# Substitutions in a nanobody against a core-binding domain protein

The target is a core-binding (CB) domain-containing protein from Singulisphaera acidiphila.

Target sequence: MAIPILGPEFDMASSTYDPKTGKARVFFRYGGRQCNRTVKVKSARAADALCETIDQTIADLERGRLALPPDANIVTFIVSGGTVVQNTTQAASPEAVTLADLFERYRTDSPPHLEASTRKMQEIHFRRLLEVFPLKSVKAFDKAAAQEYVSRRVKQRYRGKPIQRETIAKELKTLRQAWSWIATRCQDVTPPTFVLERVMNSTRIAERPSGA

Starting nanobody, numbered sequentially along the chain: EVQLVESGGGLVEAGGSLRLSCVASGLVPYLRNMAWFRQVPGQEREFVSHIRPANGRTYYADSVKGRFTISRDNAKNAMYLQMNELKPDDTAVYYCAAAYMNFRDLEDEELYGFWGQGTQVTVSS

Folding the sequences together gives this model.
Amino acid sequence: MAIPILGPEFDMASSTYDPKTGKARVFFRYGGRQCNRTVKVKSARAADALCETIDQTIADLERGRLALPPDANIVTFIVSGGTVVQNTTQAASPEAVTLADLFERYRTDSPPHLEASTRKMQEIHFRRLLEVFPLKSVKAFDKAAAQEYVSRRVKQRYRGKPIQRETIAKELKTLRQAWSWIATRCQDVTPPTFVLERVMNSTRIAERPSGA
Amino acid sequence: EVQLVESGGGLVEAGGSLRLSCVASGLVPYLRNMAWFRQVPGQEREFVSHIRPANGRTYYADSVKGRFTISRDNAKNAMYLQMNELKPDDTAVYYCAAAYMNFRDLEDEELYGFWGQGTQVTVSS
């Protein structure tokens, strides 16, 4: 890009895009700090759109519409549009497939012959997973993440009753099934690595109802 | 997490108009579906209208097509429902709903994870 980073747009984000690598380096200022991040983008237009997101996020922070949490990584928070507080794995994998992306791919390219009731059950399970992990990448969903899911789900209530372990196990089973299916069809998604039985056996941290 | 707050309900005569607002806060940029539902006490919630925040594509229940218009203002993290030609059958509590993912049946309330507390709309004869 020929436009100077520090020209008349000192308070506006800018980028340099390299079409050979598909990467853009974005530059911005916030709170008197000069910040930058290299991200993989599909085009120069996408890099420009990211700069617009950064500008809007900074404006929202300055207007008080959005708060920067005290423990937030400033660069990660701003580059994400105020949606990611901390994520060291994001810096290592800027194009990481998220759970939301995985589920969207599964919705559009699911196994043939699934009954409508099965599809609905899977979508309910996807909703539950995303409510716990709205921003989690597939690559970051290891055994520890699955254990965390169980731990957080057992603390939740459905219609005043504790969530049963079997329900949580079914939700994780649905994740593994959808993930495995997409991994056979998409080159940028690696197969799941956690073993469901080991996750469920290692996460007995809440009182179980009898008959579970 | 996302919080949704509805406003704009009230009492209106048949044939009149109201505009409902739903303001979202929290992890709003990741919402992929937003919708309006309505409920008469003792009945199941009924789908009214849907909008996709990313591109503004809309979808309406047959009972409200041509009378209701859903819209969004992404700068204000807001969704609106313009309700024209109101009928007594439109009397209900109106709820804003949202979800992080797309799904096949946009009318199925079980697929929306976030809900407002509702705003009452009453249409008199």

Every structure and outcome described here is computed rather than measured.

## Round 1: proline 29 to serine, arginine 104 to aspartate

If proline 29 to serine and arginine 104 to aspartate go ahead, the starting design, our first reference, is predicted to remain the better binder.

In the binder's CDR1 loop, Pro29 rests against target Thr83, whereas serine only grazes target Tyr30 and Leu68. In CDR3, Arg104 makes hydrogen bonds with target Arg107 and Glu123 but lies against the like-charged target Arg119. Aspartate trades these contacts for a salt bridge to Arg107, and the binder shifts. The charge match looks favorable, but the two substitutions' effects cannot be separated here.

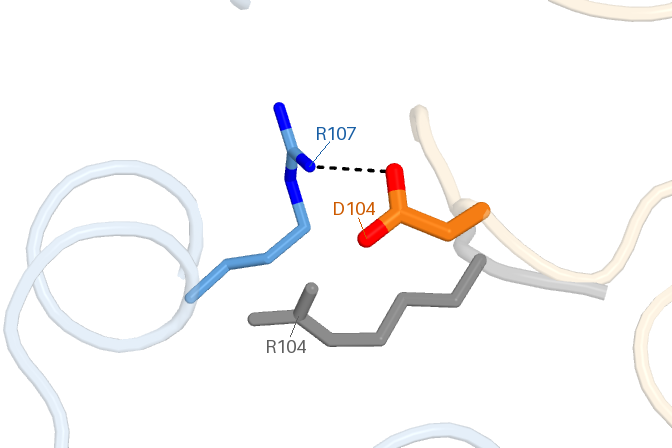
Arginine 104 (gray) to aspartate (orange) beside target Arg107 (blue), with the old binder superimposed on the new pose. Throughout, dashed lines are the polar contacts of just the one model drawn; some don't hold up in repeat predictions, and the text doesn't count them.

## Round 2: leucine 111 to valine

Relative to the reference, leucine 111 to valine is predicted to bind far worse. Leu111 in CDR3 sits against target Glu123 and Ile124, while the variant cannot be placed reliably. Valine, shorter and branched nearer the backbone, may fail to reach this helix.

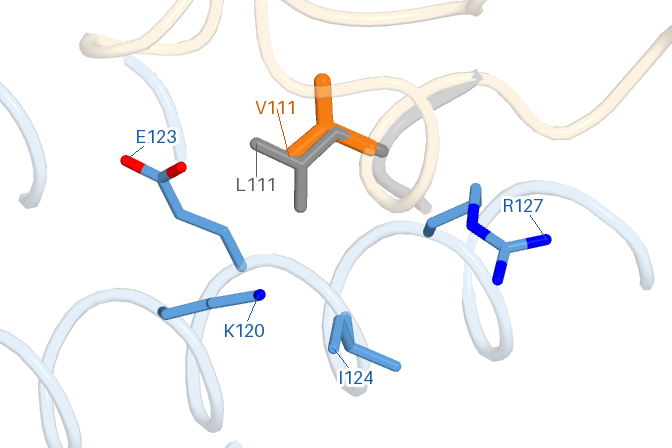
Leucine 111 to valine, with target Lys120, Glu123, Ile124 and Arg127.

## Round 3: methionine 101 to phenylalanine

With methionine 101 to phenylalanine installed, the nanobody is expected to prove an inferior binder. Met101 in CDR3 lies along target Glu123, Phe126 and Leu130. Phenylalanine keeps these neighbors and adds target Arg127, but the binder moves. A rigid ring may fit this helical surface less comfortably than a flexible chain.

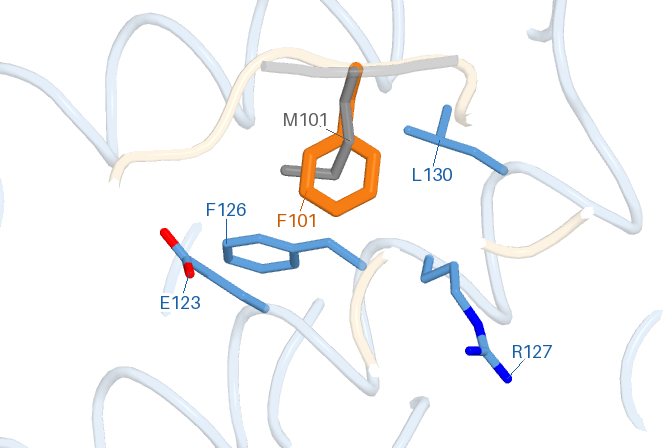
Methionine 101 to phenylalanine, with target Glu123, Phe126, Arg127 and Leu130, the old binder overlaid on the new pose.

## Round 4: tyrosine 30 to valine, arginine 104 to aspartate

With tyrosine 30 to valine and arginine 104 to aspartate introduced, predicted affinity rises. Both substitutions carry forward into a new reference.

Tyr30 in CDR1 leans on target Thr83 and Leu135, whereas valine merely brushes Leu135. Binder Asp104 again pairs with target Arg107, removing a positive charge from beside target Arg119. As the binder resettles, its Phe103 loses packing against target Glu123, and its Leu111 against target Ile124. Better charge pairing plausibly helps, but round 1 shows that aspartate does not guarantee a gain.

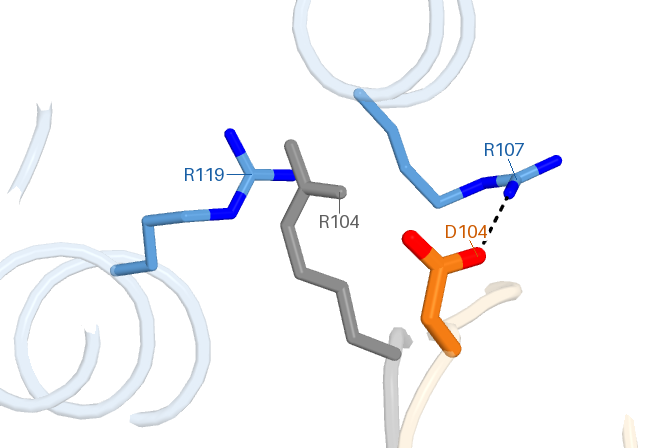
Arginine 104 to aspartate, with target Arg107 and Arg119, the old binder overlaid on the new pose.

## Round 5: leucine 111 to valine

Taken alone, leucine 111 to valine is predicted to bind far less tightly than the new reference. Binder Leu111 now rests only on target Glu123, yet shortening it again leaves the complex uncertain. Leucine may also help shape CDR3.

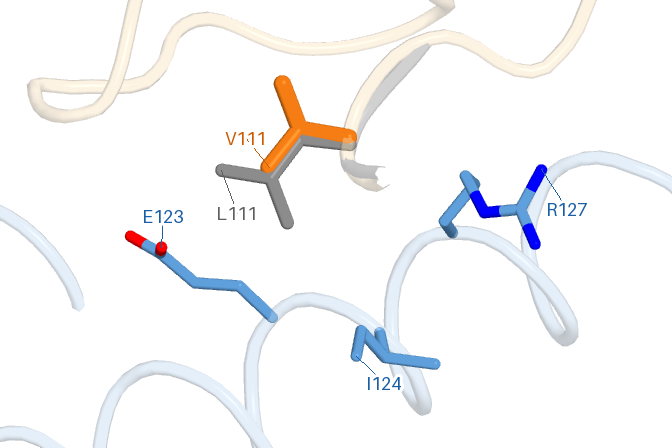
Leucine 111 to valine, overlaid on the earlier pose, with target Glu123, Ile124 and Arg127.

## Round 6: methionine 101 to isoleucine

Methionine 101 to isoleucine is predicted to leave the nanobody about as able to bind, so the reference keeps methionine. Binder Met101 now contacts target Glu123, Phe126, Arg127 and Leu130. In a shifted pose, isoleucine retains all but Leu130, suggesting that a similarly sized aliphatic chain can serve here.

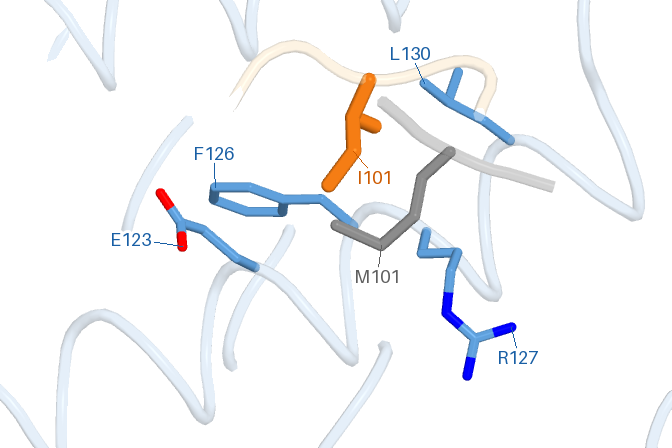
Methionine 101 to isoleucine, with target Glu123, Phe126, Arg127 and Leu130.

## Round 7: valine 30 to alanine, methionine 101 to glycine

If valine 30 to alanine and methionine 101 to glycine go ahead, the reference is expected to be much the better binder. No dependable binding arrangement emerges. Binder Val30 only skims target Leu135, while glycine removes all of Met101's side-chain packing and loosens CDR3. Glycine is thus the likelier cause, though it is not tested alone.

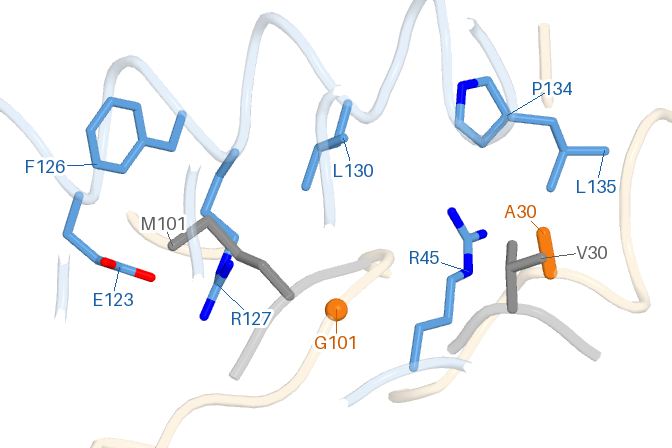
Methionine 101 to glycine and valine 30 to alanine, with target residues including Phe126, Leu130 and Leu135.

## Round 8: tyrosine 100 to methionine, glutamate 110 to aspartate

Relative to the reference, tyrosine 100 to methionine with glutamate 110 to aspartate is modelled as binding worse.

In CDR3, Tyr100 covers target Leu130, Glu131 and Pro134, and methionine gives up Glu131. Binder Asp110 preserves glutamate's salt bridge to target Lys120 and backbone hydrogen bond to target Arg127, adding contact with target Ile124. The binder shifts, and its Leu27 leaves target Leu135. Lost packing may explain the decline, but either substitution could be responsible.

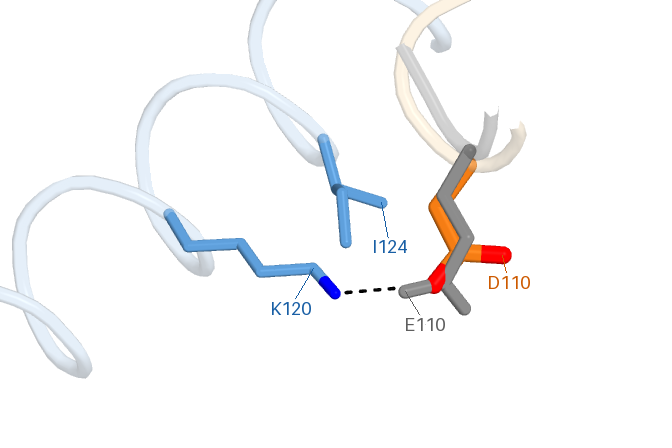
Glutamate 110 to aspartate, with target Lys120 and Ile124.

## Round 9: phenylalanine 103 to methionine

With phenylalanine 103 to methionine installed, the nanobody is expected to prove a greatly inferior binder. Phe103 in CDR3 only grazes target Arg107 and Glu123, and methionine finds no consistent partner. The altered pose brings binder Asp104 near the similarly negative target Glu123. The ring may therefore brace the loop in a shape that keeps these charges apart.

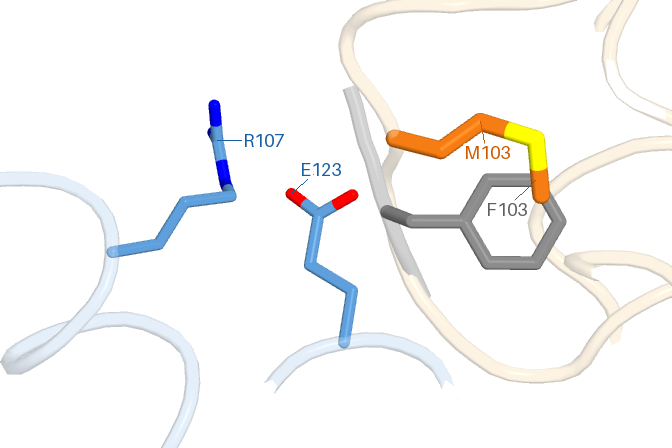
Phenylalanine 103 to methionine, with target Arg107 and Glu123.

## Round 10: arginine 32 to phenylalanine, methionine 101 to tyrosine

With arginine 32 to phenylalanine and methionine 101 to tyrosine introduced, predicted affinity falls sharply. Arg32 in CDR1 lightly contacts target Ala100 and Asp101, and binder Met101 lies on the helix around target Phe126. The variant's placement is unresolved. Losing a positive charge near an aspartate could hurt, as could another ring at position 101.

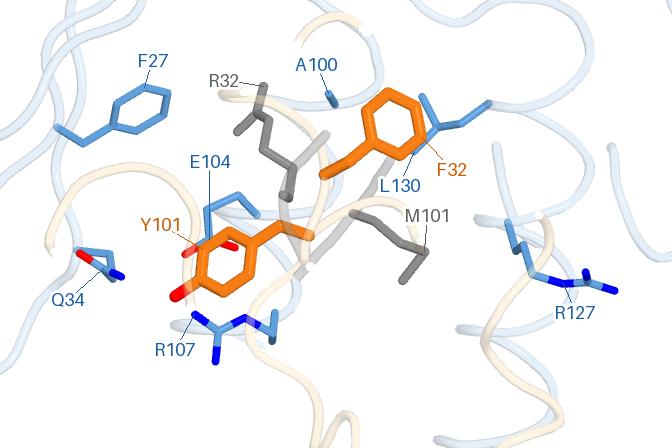
Methionine 101 to tyrosine and arginine 32 to phenylalanine, overlaid on the earlier pose, with target residues including Ala100, Arg127 and Leu130.

## Round 11: tyrosine 112 to glutamine

Taken alone, tyrosine 112 to glutamine is expected to bind far less tightly than the reference. Tyr112 in CDR3 scarcely reaches target Arg127, yet the variant has no trustworthy pose. The contacts do not explain this, although the ring may support the loop internally.

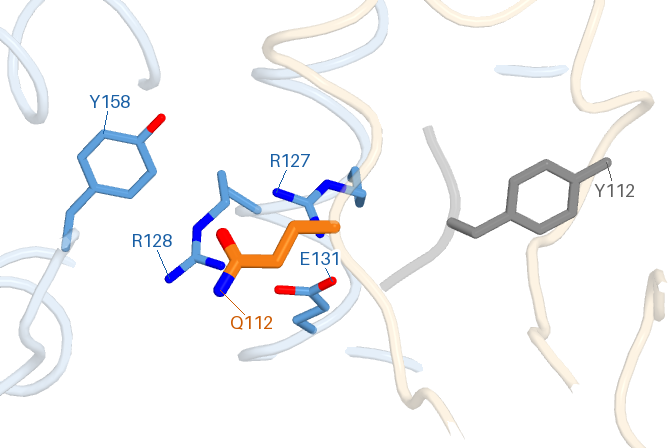
Tyrosine 112 to glutamine, overlaid on the earlier pose, with target Arg127, Arg128, Glu131 and Tyr158.

## Round 12: glutamate 110 to tyrosine

Glutamate 110 to tyrosine is predicted to leave the nanobody much less able to bind. Binder Glu110 lies against target Lys120 and pairs with its charge. Bulky, neutral tyrosine cannot form that salt bridge, which may be why no convincing complex appears.

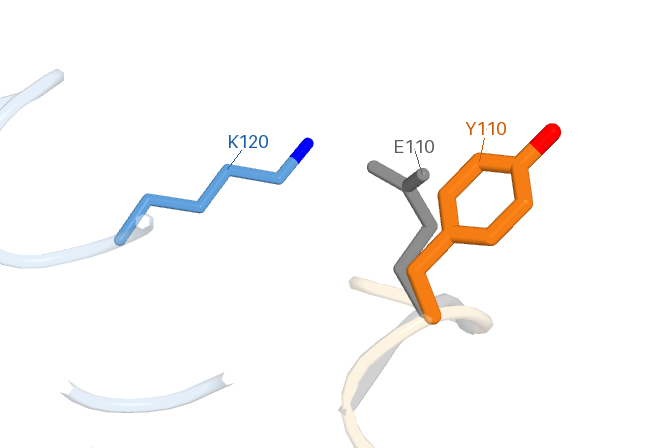
Glutamate 110 to tyrosine, overlaid on the earlier pose, with target Lys120.

## Round 13: glycine 113 to glutamine, phenylalanine 114 to lysine

If glycine 113 to glutamine and phenylalanine 114 to lysine go ahead, the reference is predicted to be the better binder by far. At the end of CDR3, both original residues brush target Glu131, and Gly113 also skims target Arg127. The variant cannot be positioned with confidence. Such light contacts explain little, so a disturbed loop base is one possibility.

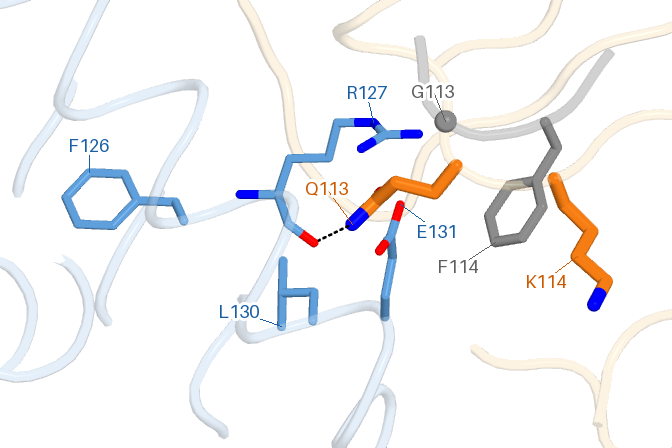
Glycine 113 to glutamine and phenylalanine 114 to lysine, with target Phe126, Arg127, Leu130 and Glu131.

## Round 14: asparagine 55 to arginine, aspartate 108 to glycine

Relative to the reference, asparagine 55 to arginine with aspartate 108 to glycine is computed to bind far worse.

Asn55 in CDR2 has no regular partner, whereas arginine hydrogen-bonds to the backbone of target Asp11 and meets target Asp55 and Ile58. In the shifted pose, binder Arg52 pairs with target Glu52, and binder Arg57 reaches target Met12 and Ala13. However, glycine removes the salt bridge from CDR3 Asp108 to target Lys120, and binder Leu27 leaves target Leu135. The new contacts apparently fail to compensate.

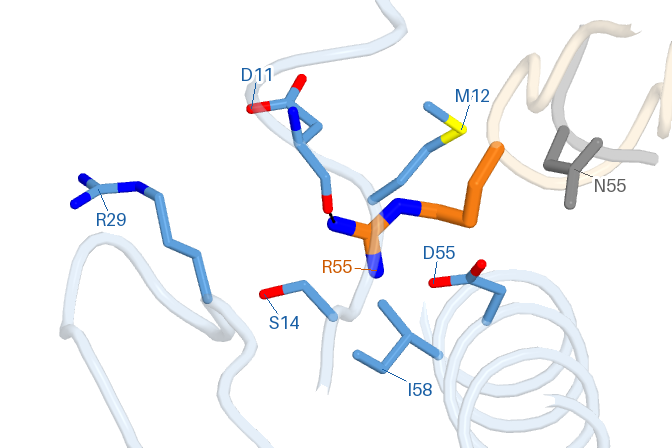
Asparagine 55 to arginine, with target residues including Asp11, Met12, Asp55 and Ile58.

## Round 15: arginine 32 to phenylalanine, asparagine 102 to tyrosine

With arginine 32 to phenylalanine and asparagine 102 to tyrosine installed, the nanobody is expected to prove a much poorer binder. Asn102 in CDR3 hydrogen-bonds to target Glu104 and rests on target Arg107, while the variant has no reliable placement. Tyrosine may crowd this polar site, but the loss of binder Arg32, shared with round 10, could also be responsible.

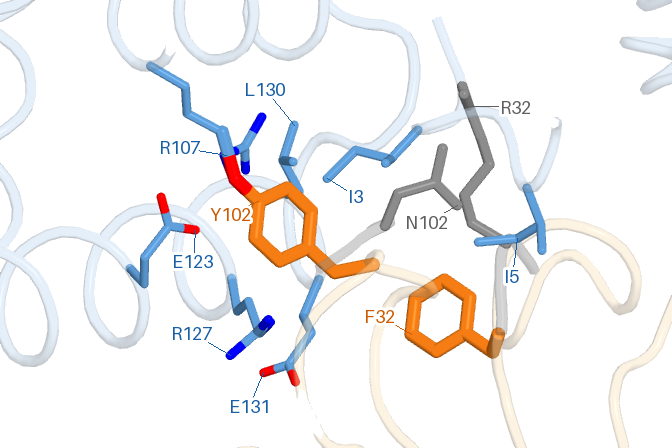
Asparagine 102 to tyrosine and arginine 32 to phenylalanine, with target residues including Arg107, Glu123 and Arg127.

## Round 16: proline 29 to serine

With proline 29 to serine introduced, predicted affinity rises, and the variant becomes the reference. Neither residue at this CDR1 position holds a lasting target contact, so direct interactions do not explain the gain. The binder shifts, perhaps because serine frees the backbone in a way that suits the neighboring Val30.

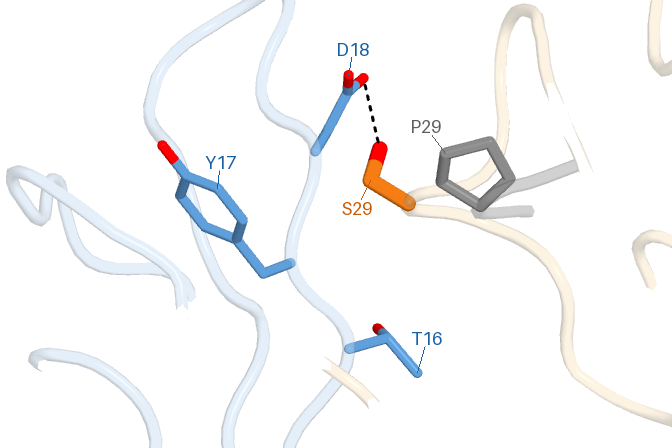
Proline 29 to serine, with target Thr16, Tyr17 and Asp18.

## The resulting design

The best design combines proline 29 to serine, tyrosine 30 to valine and arginine 104 to aspartate.

Final sequence: EVQLVESGGGLVEAGGSLRLSCVASGLVSVLRNMAWFRQVPGQEREFVSHIRPANGRTYYADSVKGRFTISRDNAKNAMYLQMNELKPDDTAVYYCAAAYMNFDDLEDEELYGFWGQGTQVTVSS

It is predicted to bind far better than the start, with moderate confidence in the modelled interface. It differs from the unsuccessful round 1 variant only at position 30, so valine is favored over tyrosine when Ser29 and Asp104 are present.

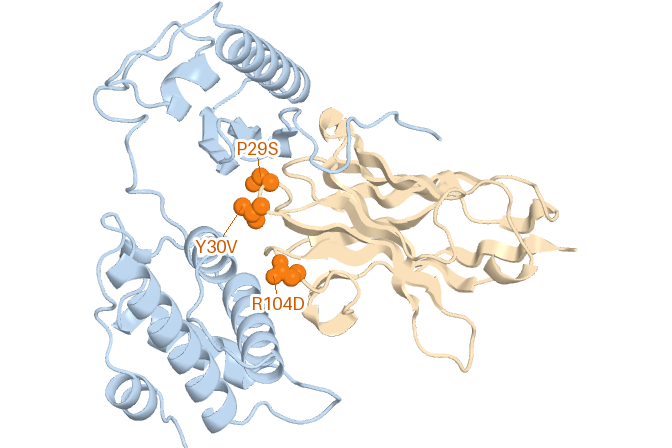
The final complex, with the target pale blue, the binder pale orange and the substituted side chains as orange spheres.

## What this target wants from a binder

The predictions favor an interface led by CDR3, with acidic side chains facing the target's basic ones. Binder Asp104 pairs with target Arg107, and binder Asp108 and Glu110 with target Lys120. The small, polar binder Asn102 hydrogen-bonds to target Glu104.

For packing, they favor methionine or isoleucine at binder position 101 against target Phe126 and its neighbors, Leu111 against target Glu123, and Tyr100 over target Leu130 and Pro134.

In CDR1, they favor Ser29 together with Val30, while Leu27 rests on target Pro134 and Leu135. Binder Arg32 pairs with target Asp101 despite the nearby target Arg25. CDR2 adds backbone hydrogen bonds from Ala54 and Asn55 to target Ser14, plus packing against target Phe10 and Phe27.

The predictions argue against a ring at binder position 101, shortening Leu111, or replacing Phe103 and Tyr112 merely because their contacts are slight. They also disfavor losing the acid at position 110. Paired substitutions suggest, less firmly, avoiding glycine at 101 and keeping Arg32, Asp108, Gly113 and Phe114.